Designing a minibinder against a RamA family regulator

The surface the binder covers lies near the target's N-terminus: one face of a long helix, the end of a nearby helix, and the adjoining loops. It mixes aromatic and aliphatic side chains with polar and positively charged ones. The target is a RamA family transcriptional regulator of antibiotic efflux from Enterobacterales.

Target sequence: MNLSAKVIETISYWIDNNIHRRLRIEDVARYSGYSKWHFQRIFLHYKGESIGRYIRSRKLQLAAQDLKNTKERIVDISVKYGFDSQQSFNRLFTRSFKMSPGNYRKKKSL

Starting binder, 83 residues: MSELEKLGISEEDFEKQAEIRREYVREHGKLDLPQAKIMLLRLLEIAEENGGKGETAEQIAKIFNKRFKENSIFSRALKEILQ

A model of the two together, with the target as the first chain:
Amino acid sequence: MNLSAKVIETISYWIDNNIHRRLRIEDVARYSGYSKWHFQRIFLHYKGESIGRYIRSRKLQLAAQDLKNTKERIVDISVKYGFDSQQSFNRLFTRSFKMSPGNYRKKKSL
Amino acid sequence: MSELEKLGISEEDFEKQAEIRREYVREHGKLDLPQAKIMLLRLLEIAEENGGKGETAEQIAKIFNKRFKENSIFSRALKEILQ
């Protein structure tokens, strides 16, 4: 049994269920029971991307769902997922989805 | 020698997990199944690294329920790990 891989799988699931909590890498590493350095190394090894990029990608994916499925203001979505500012959220979202959050919300689903 | 030390888990290793549990409960209100799985996996990993003998994962989970005064959460965590 590869126990380290199972730890990383479980942490990924935990991240998904706790993403709304202004999640920080320090908190995830602390709860993993590994040192911060070792945790980041094994996370990269098993997931193929850094923990920071993983968390950001998951936050952006959930924000995209909120843009389509709710009437929440864009500023409130950015705060909900713990982005430093709406400007930072807009930049990161646009880089990932190739359009602004506002345009994404207005785009027809079909 | 304590039951944990027979498994290759020092009291120091256990206390580190106990502190993580206390901090987690303070921040989240209770120990939940995902965190219990992480704790169990980490202690199983430590036991394997230290040459723990003859114990099944079920026995380790039972000891952890007892030591953390939980009814069944580590047994439930083990069931999910083995799926």
């Amino acid at each position: 049994m590869n126990l380290s891989a199972k730890v990383i799988e479980t942490i990924s699931y935990w991240i998904d269920n706790n993403i709304h909590r202004r999640l920080r890498i320090e908190d995830v590493a602390r709860y993993s029971g590994y040192s911060k350095w070792h945790f980041q190394r094994i996370f990269l090894h098993y997931k193929g991307e850094s923990i920071g990029r993983y968390i950001r990608s998951r936050k952006l994916q959930l924000a995209a769902q909120d843009l389509k499925n709710t009437k929440e203001r864009i500023v409130d979505i950015s705060v909900k997922y713990g982005f430093d500012s709406q400007q930072s959220f807009n930049r990161l979202f646009t880089r990932s989805f190739k359009m602004s959050p506002g345009n994404y919300r207005k785009k027809k689903s079909l | 020698m304590s039951e944990l030390e027979k498994l290759g888990i020092s009291e120091e290793d256990f206390e580190k997990q106990a502190e993580i549990r206390r901090e987690y409960v303070r921040e989240h209100g209770k120990l939940d199944l995902p965190q219990a799985k992480i704790m169990l996996l980490r202690l199983l990993e430590i036991a394997e690294e230290n040459g723990g003998k003859g114990e099944t994962a079920e026995q380790i989970a039972k000891i952890f329920n007892k030591r953390f005064k939980e009814n069944s959460i580590f047994s439930r965590a083990l069931k999910e790990i083995l799926q």

All structures and outcomes here are computed, and none has been tested in the laboratory. The binder meets the target mainly through its helices 2 and 3. Each candidate is made from, and compared with, the best design so far, called the reference. Changes always refer to binder residues.

We begin with Q35→M in helix 3, where the glutamine hydrogen-bonds to the backbone of target Y31. The candidate ranks higher and becomes the reference. Methionine gives up that bond and lies against target W14 and Y31, while binder E45 loses a hydrogen bond to target S4. A flexible, nonpolar side chain probably suits these aromatic rings better than an amide does.

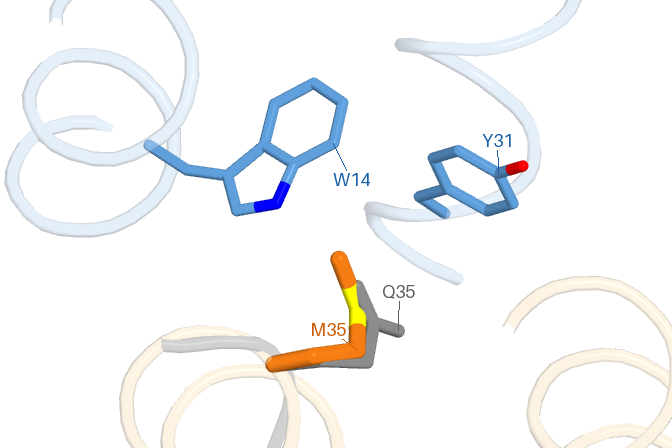
Q35→M beside target W14 and Y31, with the old side chain gray, the new one orange and target residues blue. These views use one predicted model apiece and draw its polar contacts as dashes; the text counts only contacts that most of the models share.

Q17→K alters a helix 2 residue that only grazes target G33. The ranking is essentially unchanged, and Q17 stays. Lysine makes the same marginal contact, so its charge seems to find nothing to act on.

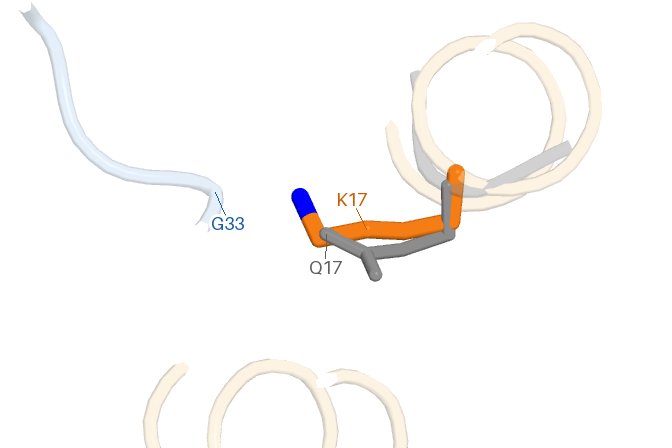
Q17→K near target G33.

Next comes L44→M + I81→Q. L44, in helix 3, brushes target L3, and I81, in helix 5, brushes target M1 and K6. The candidate ranks level with the reference and is set aside. M44 now rests on target L3 and Q81 on target K6, but closer contact at the rim brings no evident net gain.

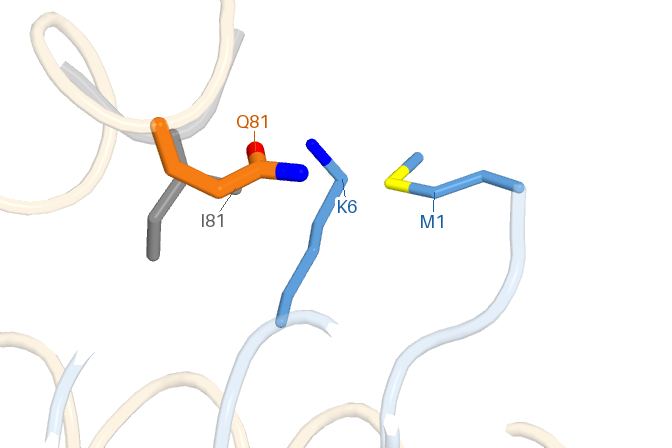
I81→Q with target M1 and K6.

E45→K + E48→K reverses two charges in helix 3. E45 lies against target L3, S4 and Y34 and hydrogen-bonds to that tyrosine, while E48 just reaches target L3. The modelled interface deteriorates sharply. K45 still touches target L3 and Y34 but makes no hydrogen bond, and K48 only skims target M1 and L3. The missing bond may matter, as may added positive charge near the target's N-terminus and K6, though the two changes cannot be separated.

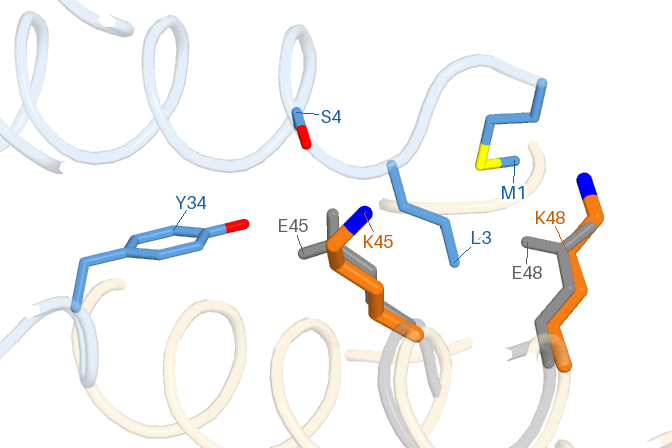
E45→K + E48→K with target M1, L3, S4 and Y34.

In M35→N + R42→I, both positions lie in helix 3. M35 covers target W14 and Y31, and R42 touches target V7, G33 and Y34, donating a hydrogen bond to the G33 backbone. This candidate is predicted to bind worse. The short asparagine hardly reaches the rings, and isoleucine keeps only the G33 contact, without the bond. New polar contacts elsewhere, including a salt bridge from binder E27 to target R30, apparently fail to compensate.

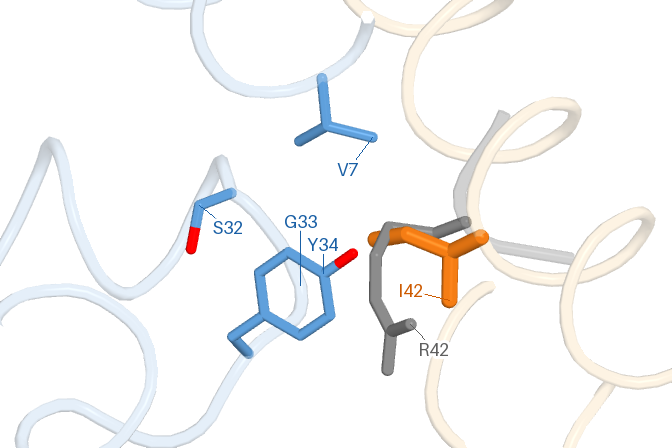
R42→I with target V7, S32, G33 and Y34.

Now consider H28→R + L41→G. H28, in helix 2, contacts target W14 and R21 and hydrogen-bonds to the latter, while L41, in helix 3, sits on target K6 and V7. The pair ranks lower. R28 finds a hydrogen bond to target N18 but brings its positive charge close to target R21. Glycine leaves only a trace of contact with target V7 and tends to destabilize helices. Either change could account for the decline.

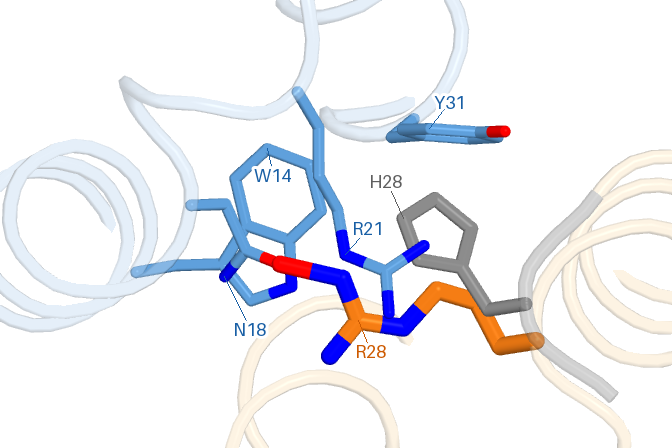
H28→R with target W14, N18, R21 and Y31.

E19→D + I38→F combines a helix 2 residue that has no consistent target contact with a helix 3 residue nestled against target T10, I11 and S32. The candidate ranks far lower. The binder cannot be placed with confidence, so there are no new contacts to interpret. Phenylalanine may be too bulky here, although aspartate, a poorer helix former than glutamate, could contribute.

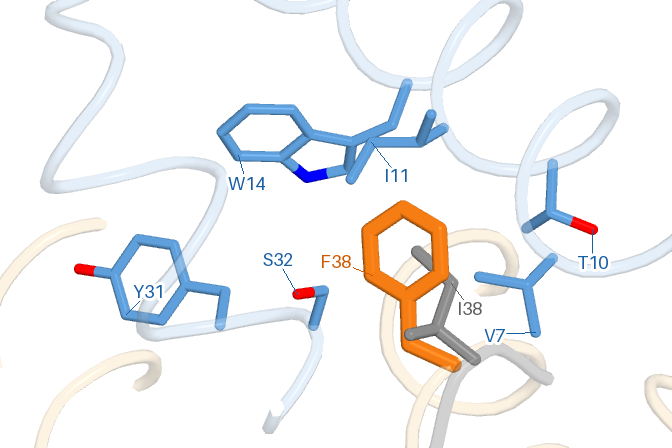
I38→F with target V7, T10, I11, W14, Y31 and S32.

E45→Y + E48→R returns to the glutamate bonded to target Y34 and its neighbor at the edge of target L3. Predicted binding is much worse, and no reliable arrangement of the complex emerges. As with the lysines, two negative charges disappear, which suggests that at least one of these glutamates is important.

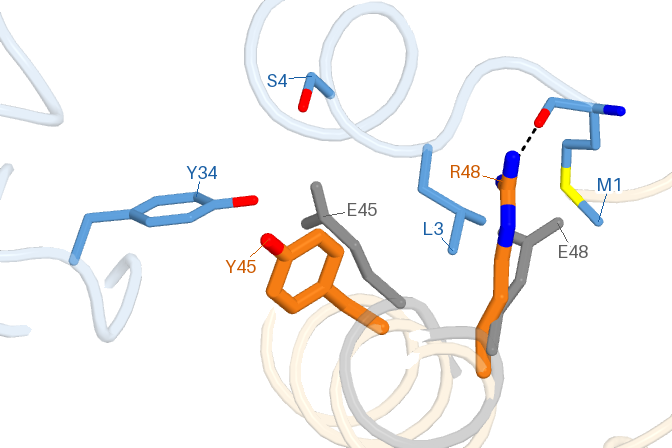
E45→Y + E48→R with target M1, L3, S4 and Y34.

I38→L replaces the isoleucine on target T10, I11 and S32 with its isomer. The modelled interface holds steady, and the reference is kept. Leucine retains target T10 and I11 and trades S32 for V7 and Y31, while binder R42 loses touch with target V7. The site appears to tolerate different aliphatic shapes.

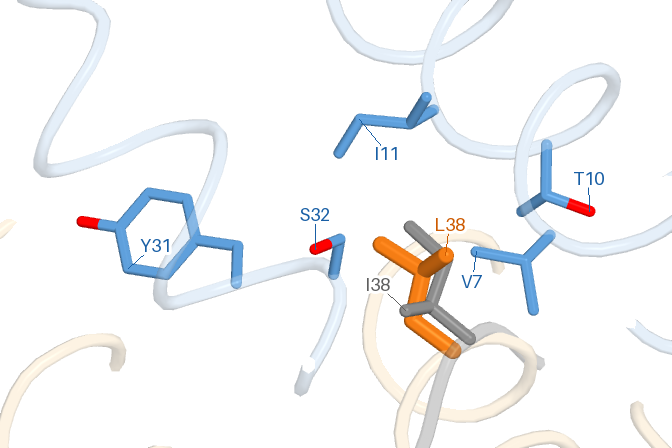
I38→L with target V7, T10, I11, Y31 and S32.

H28→F + I38→V changes the histidine beside target W14 and R21 and the isoleucine on target T10, I11 and S32. The modelled interface improves, and both changes enter the reference. F28 forgoes the hydrogen bond but contacts target Y31 as well as W14 and R21, and the smaller valine keeps the isoleucine's partners. A phenyl ring plausibly suits two aromatics and an arginine, though neither change is tested alone.

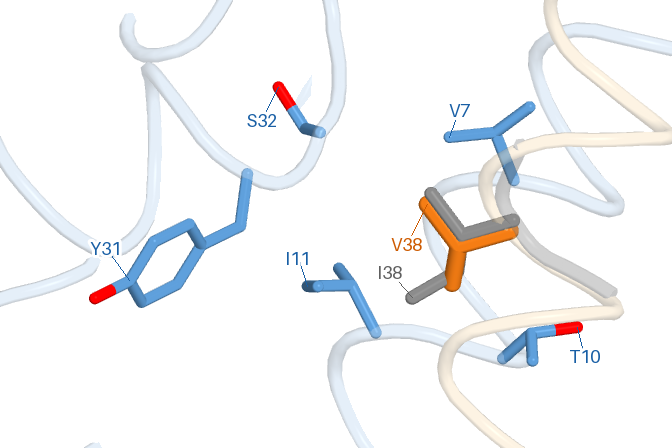
I38→V with target V7, T10, I11, Y31 and S32.

P34→I, in helix 3, replaces a proline resting on target Y13 and W14. The candidate is predicted to bind better and is carried forward. Isoleucine keeps both contacts and extends to target N17, although binder E23 no longer lies against target R30. The likely gain is fuller coverage of this face of the target helix.

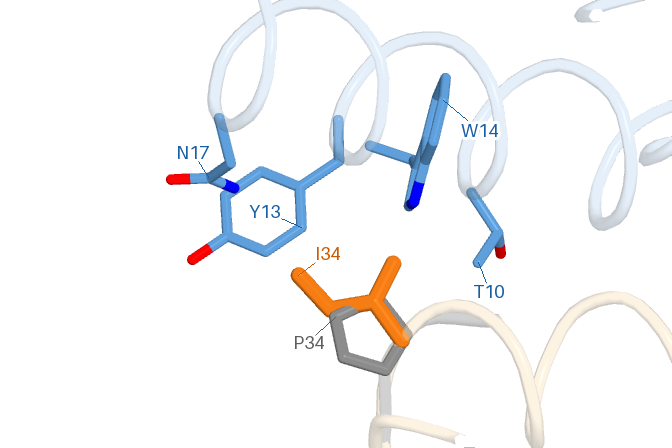
P34→I with target T10, Y13, W14 and N17.

With F28→Q + E45→M, we change the ring among target W14, R21 and Y31 and the glutamate on target L3, S4 and Y34. The result ranks worse. Q28 hydrogen-bonds to target R21 and Y31 but loses the ring's packing, and M45 keeps target L3 and S4 while losing Y34. The new hydrogen bonds seem a poor exchange for what the two positions give up.

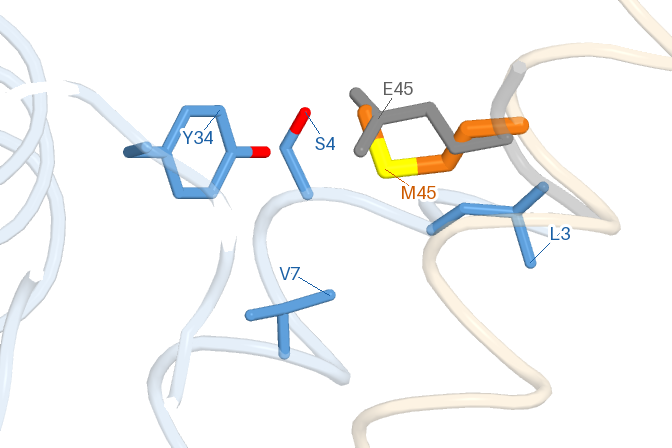
E45→M with target L3, S4, V7 and Y34.

F28→W + M35→E alters two residues that both lie against target W14 and Y31, with F28 also on target R21. The ranking falls steeply. W28 retains only target R21, and E35 touches and hydrogen-bonds to target Y31, so neither covers target W14. Binder I34 also loses target N17. An oversized ring, a charge beside the aromatic patch, or both may be responsible.

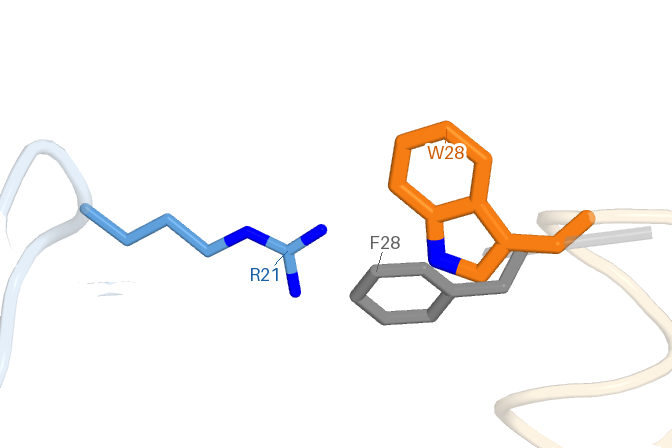
F28→W near target R21, with the old binder overlaid on the new pose.

In I34→L + R42→M, the isoleucine starts out on target Y13, W14 and N17, and the arginine on target G33 and Y34, with its bond to the G33 backbone. The modelled interface deteriorates. Leucine misses target N17, and methionine keeps the arginine's neighbors but cannot donate the bond. Binder E23 also comes near the like-charged target D27. Any of these could contribute.

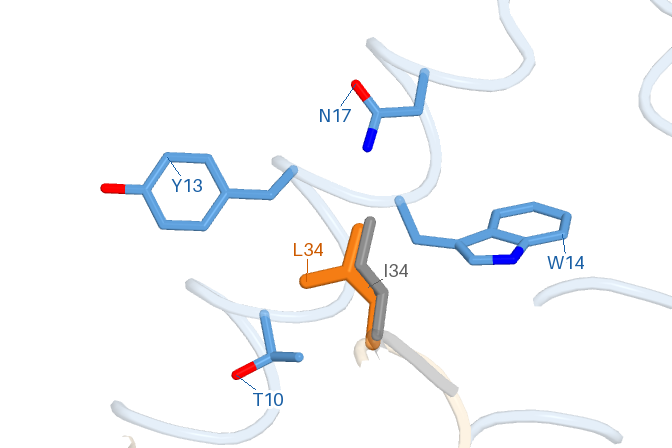
I34→L with target T10, Y13, W14 and N17.

R42→I on its own probes the same arginine, set against target G33 and Y34. It ranks lower. Isoleucine actually touches more of the target, reaching V7 and S32 too, but the backbone hydrogen bond is gone. Every replacement tried here loses that bond, so the arginine's polar, charged tip probably matters more than extra packing.

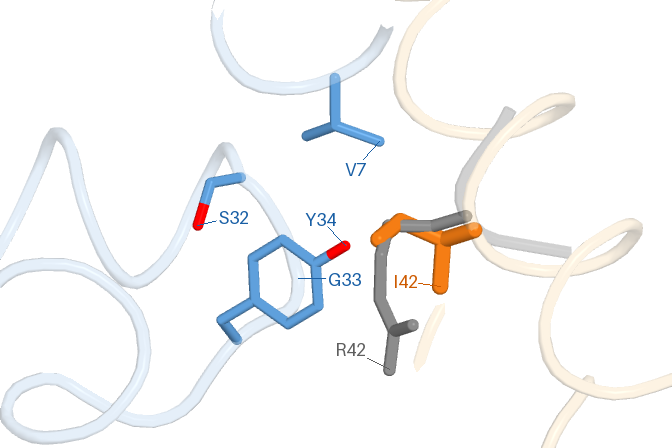
R42→I with target V7, S32, G33 and Y34.

K79→R changes a helix 5 residue with no persistent target contact. Predicted binding is about the same, and the reference stands. Arginine likewise stays clear of the target, as one might expect of a conservative swap outside the interface.

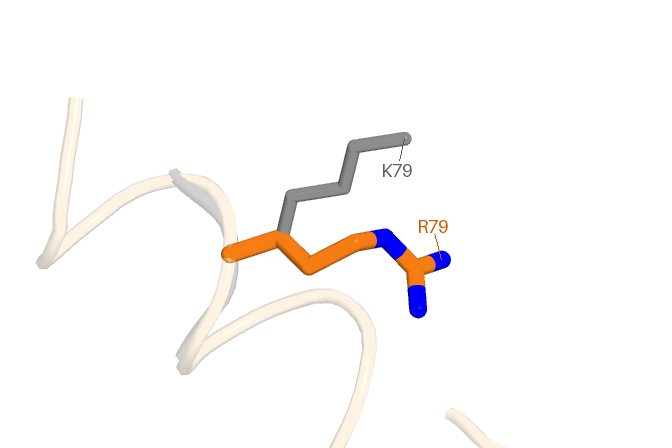
K79→R, with no target residue close enough to draw.

The best design carries H28→F + P34→I + Q35→M + I38→V. It ranks far higher than the start, and its interface is predicted with confidence.

Final sequence: MSELEKLGISEEDFEKQAEIRREYVREFGKLDLIMAKVMLLRLLEIAEENGGKGETAEQIAKIFNKRFKENSIFSRALKEILQ

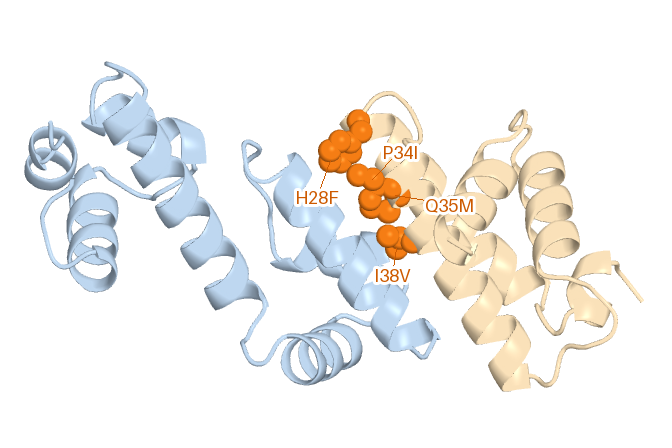
The final complex, with the target pale blue, the binder pale orange and the side chains that differ from the start as orange spheres.

For this target, the predictions favor nonpolar coverage of its aromatic patch around Y13, W14 and Y31. On the binder, isoleucine at 34 and methionine at 35 each help alone, and phenylalanine at 28 helps in combination with valine at 38. Position 38 accepts valine, isoleucine or leucine against target T10 and I11. Binder I20, Y24 and L41 add packing, and E19 and E23 form salt bridges with target R30, though the value of these contacts is not isolated.

Toward target G33 and Y34, the predictions favor keeping the hydrogen bonds made by binder R42 and E45. They disfavor a nonpolar residue at 42. With the caution that paired changes share the blame, they also disfavor replacing the glutamates at 45 and 48, polar residues at 35, arginine, glutamine or tryptophan at 28, phenylalanine at 38 and glycine at 41. The changes tried at 17, 44, 79 and 81 make little difference.